The starting design was a 125-residue nanobody, set against a largely helical face of its target, a bacterial DNA-binding protein of the MmcQ/YjbR family.

Target sequence: MNLAQLRNYFTTKAGSFEDFPFDETTMVIKIQNKMFALIALEKDPLEISLKCDPYLAESFRTQYKAVSAGYHLNKRHWNSIVLDGSIPNKVVLEMIDHSYQLVFDKLTKKNKAEIEKLIEE

Starting nanobody: QVQLQESGGGTVQPGGSLKLSCSAAPEDFSSLRAAGWFRQAPGQEREFVAGIFLTIGAAYYADSVKGRFTISRDNAMNAVYLQMNSVKAEDTAVYYCAASDRGGIVTGKGRYDYWGQGTQVTVSS

In silico complex, binder last:
């Protein structure tokens, strides 16, 4: 999975946008100013960091060599994934959706309603 | 082209248990991204109960059912289940199975493209 495919998939996440809050090489994907994905653009293969339920995060680290604890992030709640082809694309996309859902769940009722309205259109 | 069919509805006493099933045809749940259960009581809007990402198995629940209901999938049986435990009168509703082949959140009804006809659950003594 390459950067163009990732960026295209992120456009399907209602309310999401790209930002570079730390440096020019770490692309951060946010909803309502909360991050749910970080992409290390200078790495080859690409590396993406995603929020994950703590128990599922440990399960993924055991199941996939390409998954490790999030670097410079809360290690209980964030995984880093090397996009080297060893993880099926469908699984990576659902890891992204899981991260999006977790961040969405922590939004206020007002902000959730705004995003849900975009999904229903 | 997926048709969903719920089963397992009926009458149950408060504190009891009931298991709902959802089947998909002609394609099975392995070709889908998400499944969910919604419910609608008379005079109310259809509300989220539980949802699951079908590939990774992550599940989500409405606050009103957390700890009492469990959503699961069985790829061998081509089924998605809702196990309802410790049921309350407030759980009386028509329960709808829903599914999608798209990405997105599993808690929003707008994500789901396919809907079953619903099965009645009645909690009464």
């Amino acid at each position: 999975m390459n950067l163009a495919q990732l960026r295209n998939y992120f456009t399907t996440k209602a309310g999401s946008f790209e930002d570079f809050p730390f440096d020019e090489t770490t692309m951060v994907i946010k909803i309502q100013n909360k991050m749910f994905a970080l992409i290390a653009l200078e790495k080859d293969p690409l590396e993406i960091s995603l929020k994950c339920d703590p128990y599922l995060a440990e399960s993924f680290r055991t199941q996939y060599k390409a998954v490790s604890a999030g670097y410079h992030l809360n290690k209980r709640h964030w995984n880093s994934i090397v996009l080297d082809g060893s993880i099926p694309n469908k699984v990576v996309l659902e890891m992204i959706d899981h991260s999006y859902q977790l961040v969405f769940d922590k939004l206020t009722k007002k902000n959730k309603a705004e995003i849900e309205k975009l999904i229903e259109e | 082209q997926v048709q969903l069919q719920e089963s397992g509805g009926g009458t149950v006493q408060p504190g009891g248990s009931l298991k709902l099933s959802c089947s998909a045809a002609p394609e099975d749940f392995s070709s889908l991204r998400a499944a969910g259960w919604f419910r609608q009581a008379p005079g109310q809007e259809r509300e989220f109960v539980a949802g699951i990402f079908l590939t990774i198995g992550a599940a989500y629940y409405a606050d009103s059912v957390k700890g009492r209901f469990t959503i699961s999938r069985d790829n061998a049986m081509n089924a998605v289940y809702l196990q309802m435990n410790s049921v309350k009168a407030e759980d009386t509703a028509v329960y709808y199975c829903a599914a999608s082949d798209r990405g997105g959140i599993v808690t929003g009804k707008g994500r789901y493209d396919y809907w079953g006809q619903g099965t009645q659950v009645t909690v009464s003594s």

Numbering is sequential along each chain, not by an antibody scheme. Every structure and binding outcome here was computed, not measured.

In CDR1, Arg33 formed salt bridges with the target's Glu94 and Asp97. In CDR2, Phe53, Thr55, Ile56 and Tyr60 covered the target helix running from Lys90 through Gln101. In CDR3, Ile105 lay against the target's Tyr100 and Phe104, while Val106 and Thr107 hydrogen-bonded to its Gln101. This design was the first baseline, and only a candidate predicted to be better replaced a baseline.

## Candidate 1: T55S

The T55S variant was predicted to bind about as tightly as the baseline. Serine kept this CDR2 position's hydrogen bonds to the target's Glu94 but lost threonine's packing against Lys90, Val91 and Glu94. The missing methyl group was apparently dispensable.

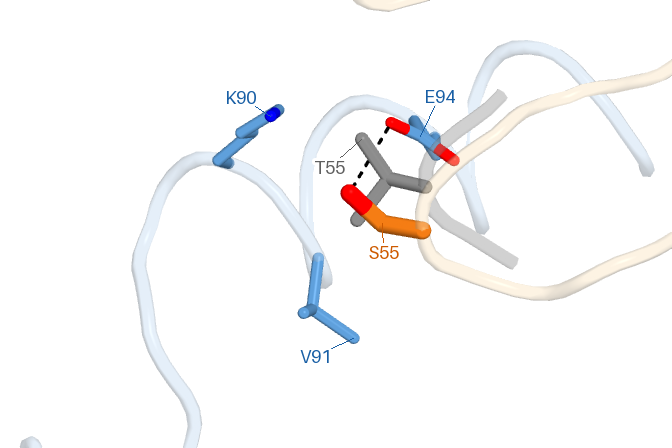
T55S near the target's Lys90, Val91 and Glu94, with the old side chain gray, the new one orange and target residues blue. The close-ups each come from a single predicted structure, whose polar contacts are dashed; the text follows the consensus of the predictions, so the two can differ.

## Candidate 2: G108L

With G108L, the binder was expected to hold the target more tightly. Gly108 in CDR3 had made no lasting contact, whereas leucine reached the target's Phe104 and Glu116. Covering the aromatic ring with a nonpolar side chain probably explained the gain. G108L entered the baseline.

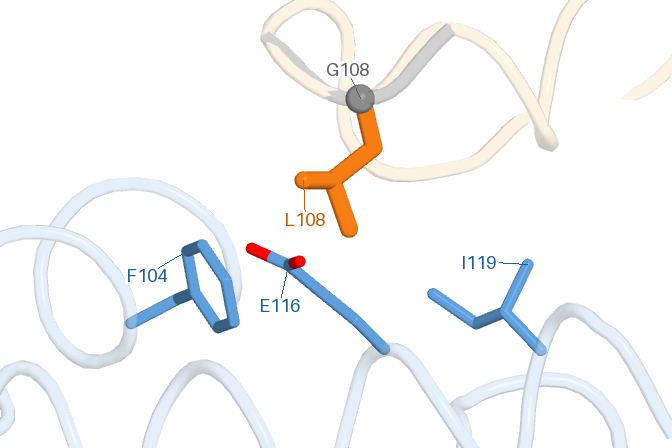
G108L with the target's Phe104, Glu116 and Ile119.

## Candidate 3: T107N

The computed consequence of T107N was preserved binding. Asparagine retained threonine's hydrogen bond to the target's Gln101 and added one to Asp105. An exposed hydrogen bond often merely replaces one with water, which may be why nothing was gained.

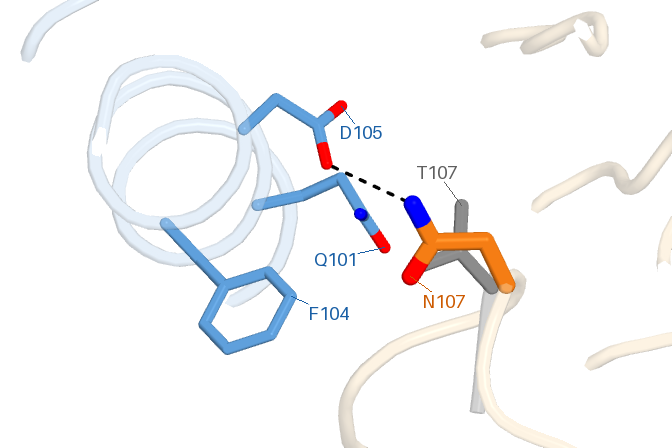
T107N with the target's Gln101, Phe104 and Asp105.

## Candidate 4: G103I

Relative to the baseline, G103I seemed to strongly disfavor the modelled complex. Gly103 in CDR3 had only grazed the target's Tyr9, Lys13 and Asp97. Isoleucine leaned on Tyr9, but the binder's Gly104 lost its backbone hydrogen bond to Asp97, and Ile105 left Tyr100 and Gln101. The branched side chain probably displaced the loop.

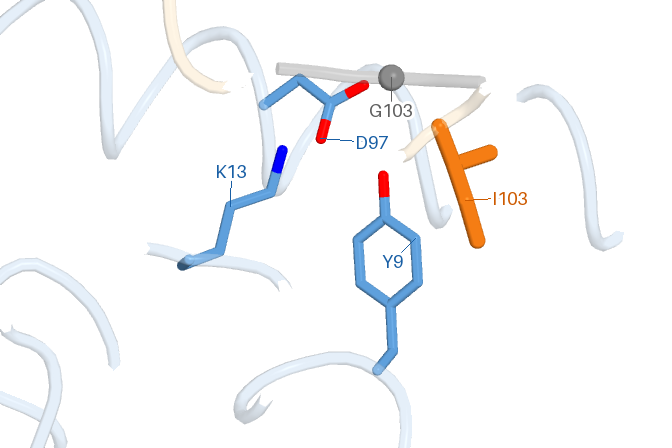
G103I with the target's Tyr9, Lys13 and Asp97.

## Candidate 5: F53Y, T55S, T107N

Combining F53Y, T55S and T107N gave a binder predicted to be looser than the baseline. Tyr53 hydrogen-bonded to the target's Gln101 and traded packing against His98 for Glu94. Ser55 and Asn107 kept their predecessors' hydrogen bonds. Elsewhere, the binder's Arg33 lost its Glu94 salt bridge and Leu108 left Phe104. No single edit could be blamed.

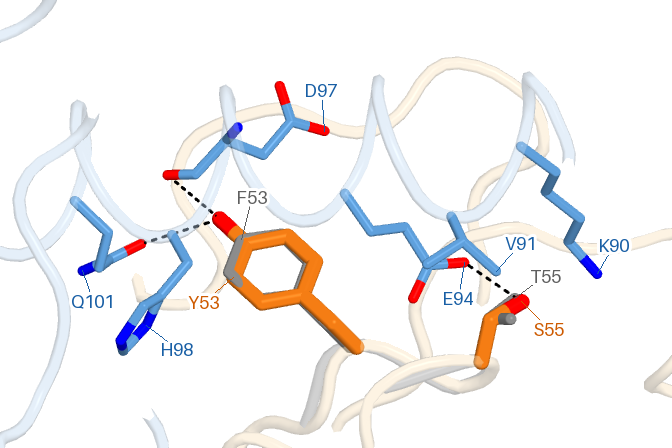
F53Y and T55S with the target's Glu94, Asp97, His98 and Gln101.

## Candidate 6: F53Y, L54I, T55S

The variant carrying F53Y, L54I and T55S was predicted to match the baseline. Tyr53 stayed against the target's His98 and hydrogen-bonded to the Asp97 backbone, Ser55 gained a hydrogen bond to Lys90, and position 54 remained peripheral. Arg33 again lost its Glu94 salt bridge, so that loss alone seemed insufficient to weaken predicted binding.

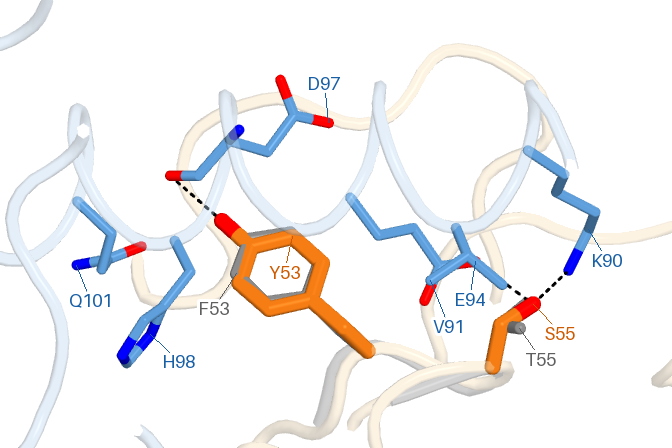
F53Y and T55S with the target's Lys90, Glu94, Asp97 and His98.

## Candidate 7: F53Y, A59T, G104V

With F53Y, A59T and G104V, the modelled binder gripped the target more firmly. Tyr53 kept phenylalanine's packing against the target's Asp97 and His98 and added a hydrogen bond to Gln101. Position 59 still made no stable contact. Val104 gave up glycine's backbone bond to Asp97 and only brushed Gln101. Credit could not be assigned, and all three edits joined the baseline.

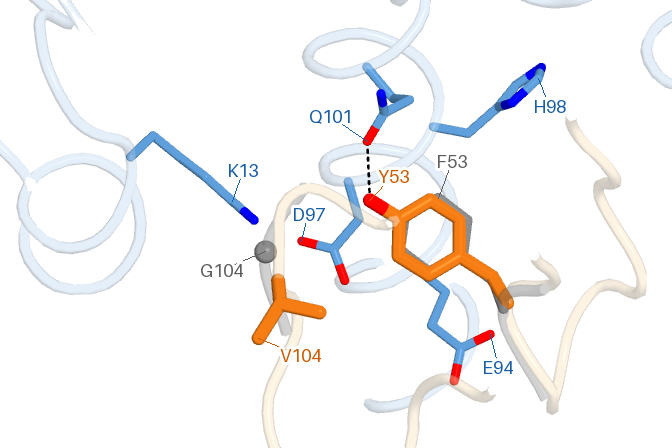
F53Y and G104V with the target's Asp97, His98 and Gln101.

## Candidate 8: R111Q

The predicted effect of R111Q was strengthened binding. Both side chains at this CDR3 position rested against the target's Ile119, so the contacts did not explain the gain. A neutral amide may be easier than a charge to hold beside a nonpolar residue. R111Q was carried forward.

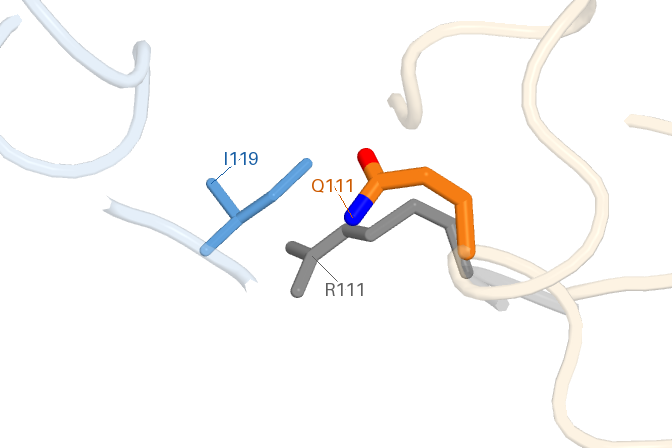
R111Q beside the target's Ile119.

## Candidate 9: I56F

I56F appeared to disfavor complex formation in the prediction. Ile56 had nestled among the target's Phe60, Val91, Glu94 and His98. Phenylalanine reached Leu56 and Met95 but left Val91, while the binder's Ser30 lost its backbone bond to Lys90 and Arg33 its Glu94 salt bridge. The larger ring may have shifted how the binder sat.

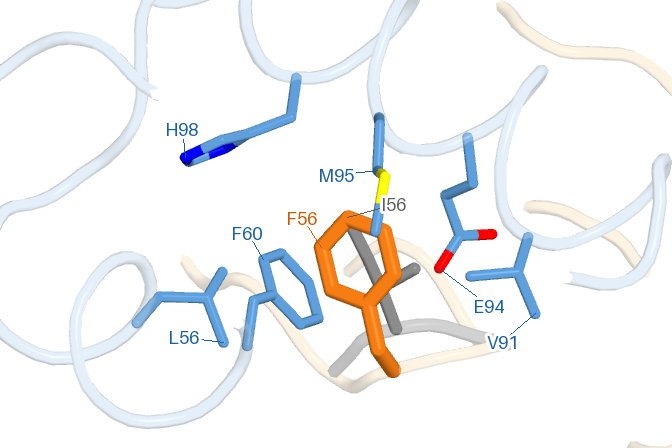
I56F among the target's Leu56, Phe60, Val91, Glu94, Met95 and His98.

## Candidate 10: V104Y

V104Y yielded a binder predicted to be far looser than the baseline. Where valine had made little contact, tyrosine lay against the target's Lys13, Asp97 and Tyr100 and hydrogen-bonded to the Thr12 and Ala14 backbone. However, the binder's Gly103 lost its backbone bond to Lys13, and Tyr53 its bond to Gln101. Accommodating the ring probably cost more than its contacts returned.

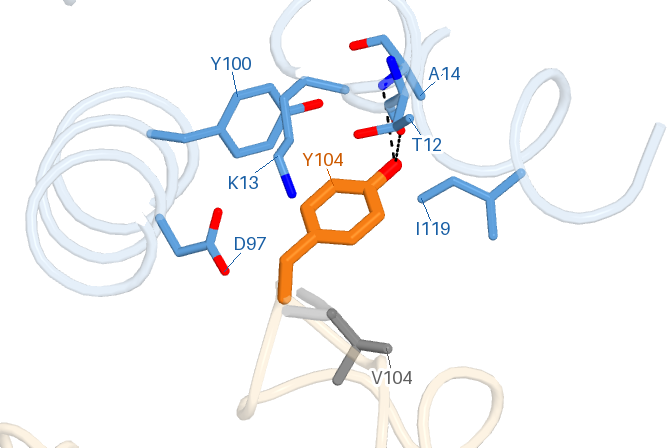
V104Y with the target's Thr12, Lys13, Ala14, Asp97 and Tyr100.

## Candidate 11: Y60H, I105V, T107I

The variant with Y60H, I105V and T107I was predicted to bind much less tightly than the baseline. His60 kept a hydrogen bond to the target's His98 and added one to Asp105, and the smaller Val105 still touched Tyr100 and Phe104. Ile107 met Phe104 but, lacking a hydroxyl, lost threonine's bond to Gln101. That loss was a plausible but unisolated cause.

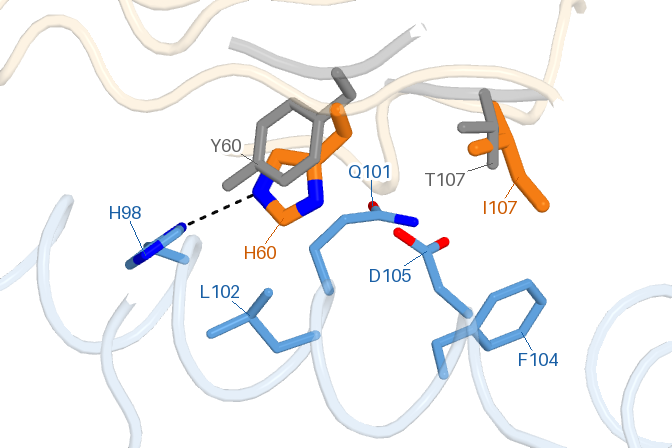
Y60H and T107I with the target's His98, Gln101, Phe104 and Asp105.

## Candidate 12: S30F

With S30F, the binder was expected to engage the target much as before. This CDR1 position hydrogen-bonded to the target's Lys90 through its backbone, which phenylalanine did equally well. The ring found no partner.

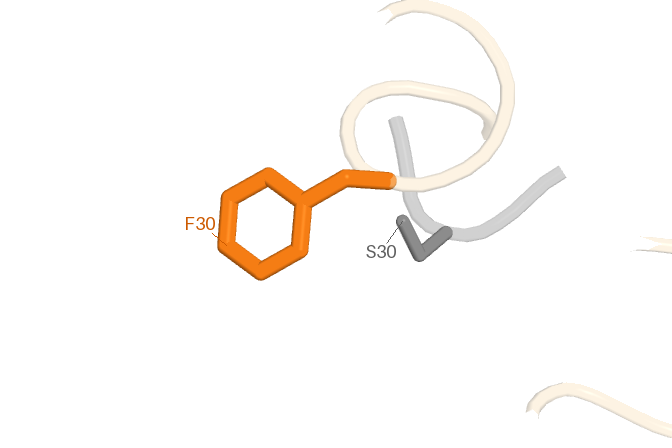
S30F, with no target residue close enough to be drawn.

## Candidate 13: T55S

On the updated baseline, T55S left computed binding essentially unchanged. Serine again kept the hydrogen bonds to the target's Glu94 while giving up packing against Lys90 and Val91, suggesting that the polar contacts mattered more than the methyl group.

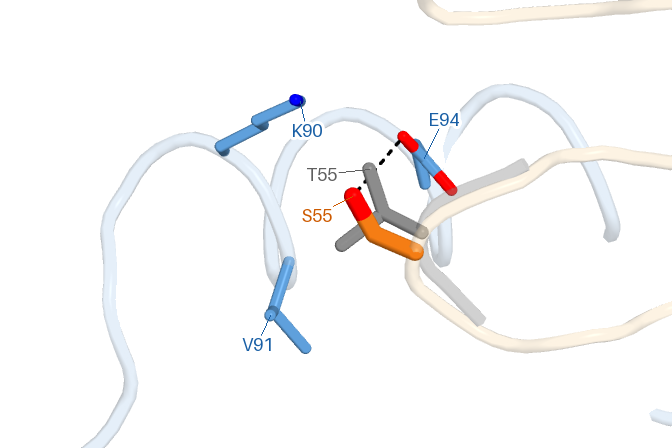
T55S with the target's Lys90, Val91 and Glu94.

## Candidate 14: Y53F, V104G, L108G

Restoring three starting residues with Y53F, V104G and L108G disfavored the predicted complex. Phe53 kept its packing but could not hydrogen-bond to the target's Gln101, and position 104 remained only lightly engaged. Gly108 abandoned Phe104 and scarcely reached Glu116. This agreed with leucine's earlier benefit, though the three effects were not separated.

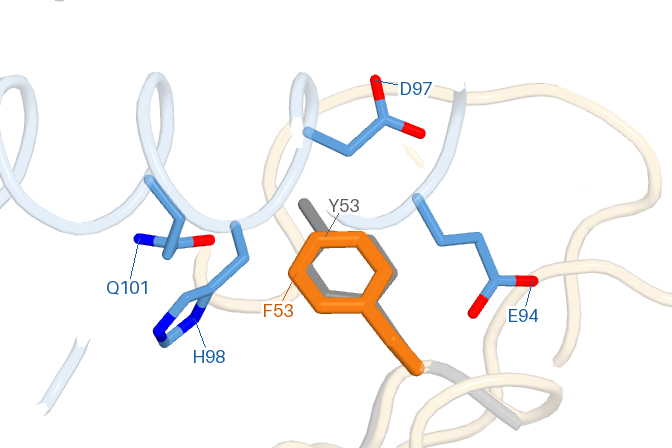
Y53F with the target's Glu94, Asp97, His98 and Gln101.

## Candidate 15: T107Q

T107Q produced a binder predicted to be on par with the baseline. Glutamine kept the hydrogen bond to the target's Gln101, added one to Asp105 and touched Phe104. Meanwhile the binder's Leu108 lost contact with Phe104, so gains and losses may have cancelled.

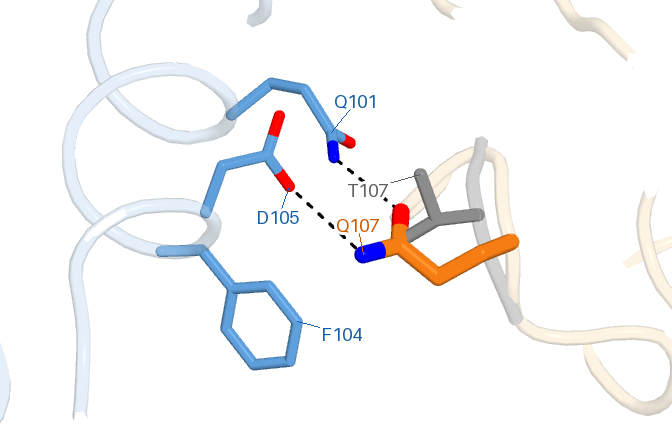
T107Q with the target's Gln101, Phe104 and Asp105.

## Candidate 16: G103S, V106I, L108D

The variant with G103S, V106I and L108D was predicted to bind far more weakly than the baseline. Ser103 hydrogen-bonded to the target's Lys13 and Asp97, replacing glycine's backbone bond to Lys13, and Ile106 reproduced valine's contacts with Gln101. Asp108 lost leucine's packing and put a negative charge beside the target's Glu116. Repulsion was a likely contributor, although losing Gly103 may also have hurt.

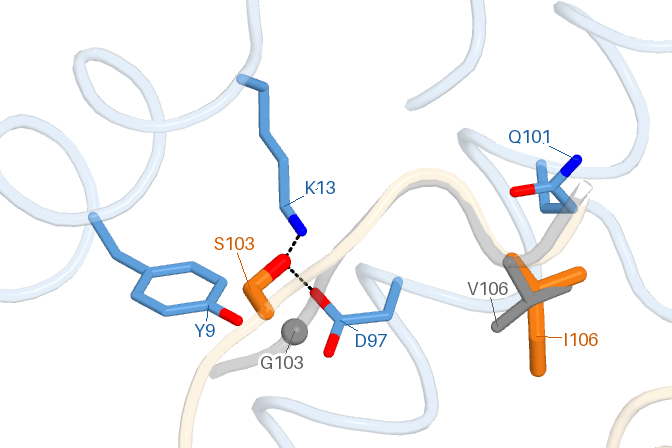
G103S and V106I with the target's Tyr9, Lys13, Asp97 and Gln101.

## The final design

Candidate 8 was the best overall, carrying F53Y, A59T, G104V, G108L and R111Q. It was predicted to bind far better than the starting design, with a confidently modelled interface.

Final nanobody: QVQLQESGGGTVQPGGSLKLSCSAAPEDFSSLRAAGWFRQAPGQEREFVAGIYLTIGATYYADSVKGRFTISRDNAMNAVYLQMNSVKAEDTAVYYCAASDRGVIVTLKGQYDYWGQGTQVTVSS

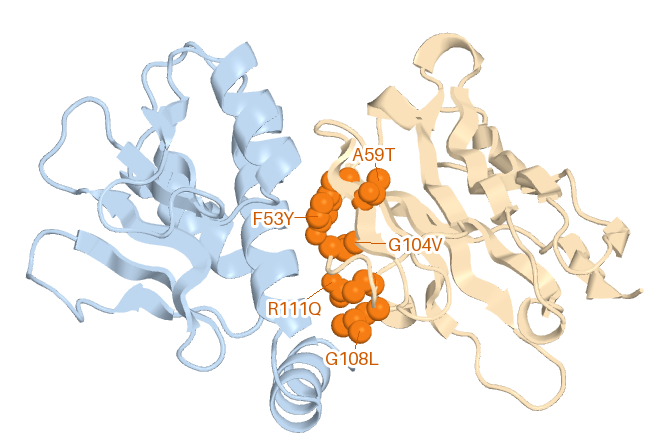
The final complex, with the target pale blue, the binder pale orange and side chains that differ from the start as orange spheres.

The predictions favored a binder that combined polar contacts along the target's Lys90–Gln101 helix with nonpolar cover over Tyr100 and Phe104. The binder's Arg33 paired with Glu94 and Asp97, a small hydroxyl side chain at 55 served Glu94, and isoleucine at 56 suited the patch by Phe60 better than phenylalanine. Aromatic residues at 53 and 60 lay against His98 and Gln101, though tyrosine's advantage at 53 was never isolated.

In CDR3, the favored design had glycine at 103, a modest side chain at 104, isoleucine at 105, and a polar residue at 107 able to hydrogen-bond to the target's Gln101. The clearest predicted gains came from leucine at 108, against Phe104, and glutamine at 111, beside Ile119. The predictions argued against bulky side chains at 56, 103 and 104 and, less certainly, against a nonpolar residue at 107 or an acid facing the target's Glu116. Extra contacts offered little when they came at the expense of those the loops already made.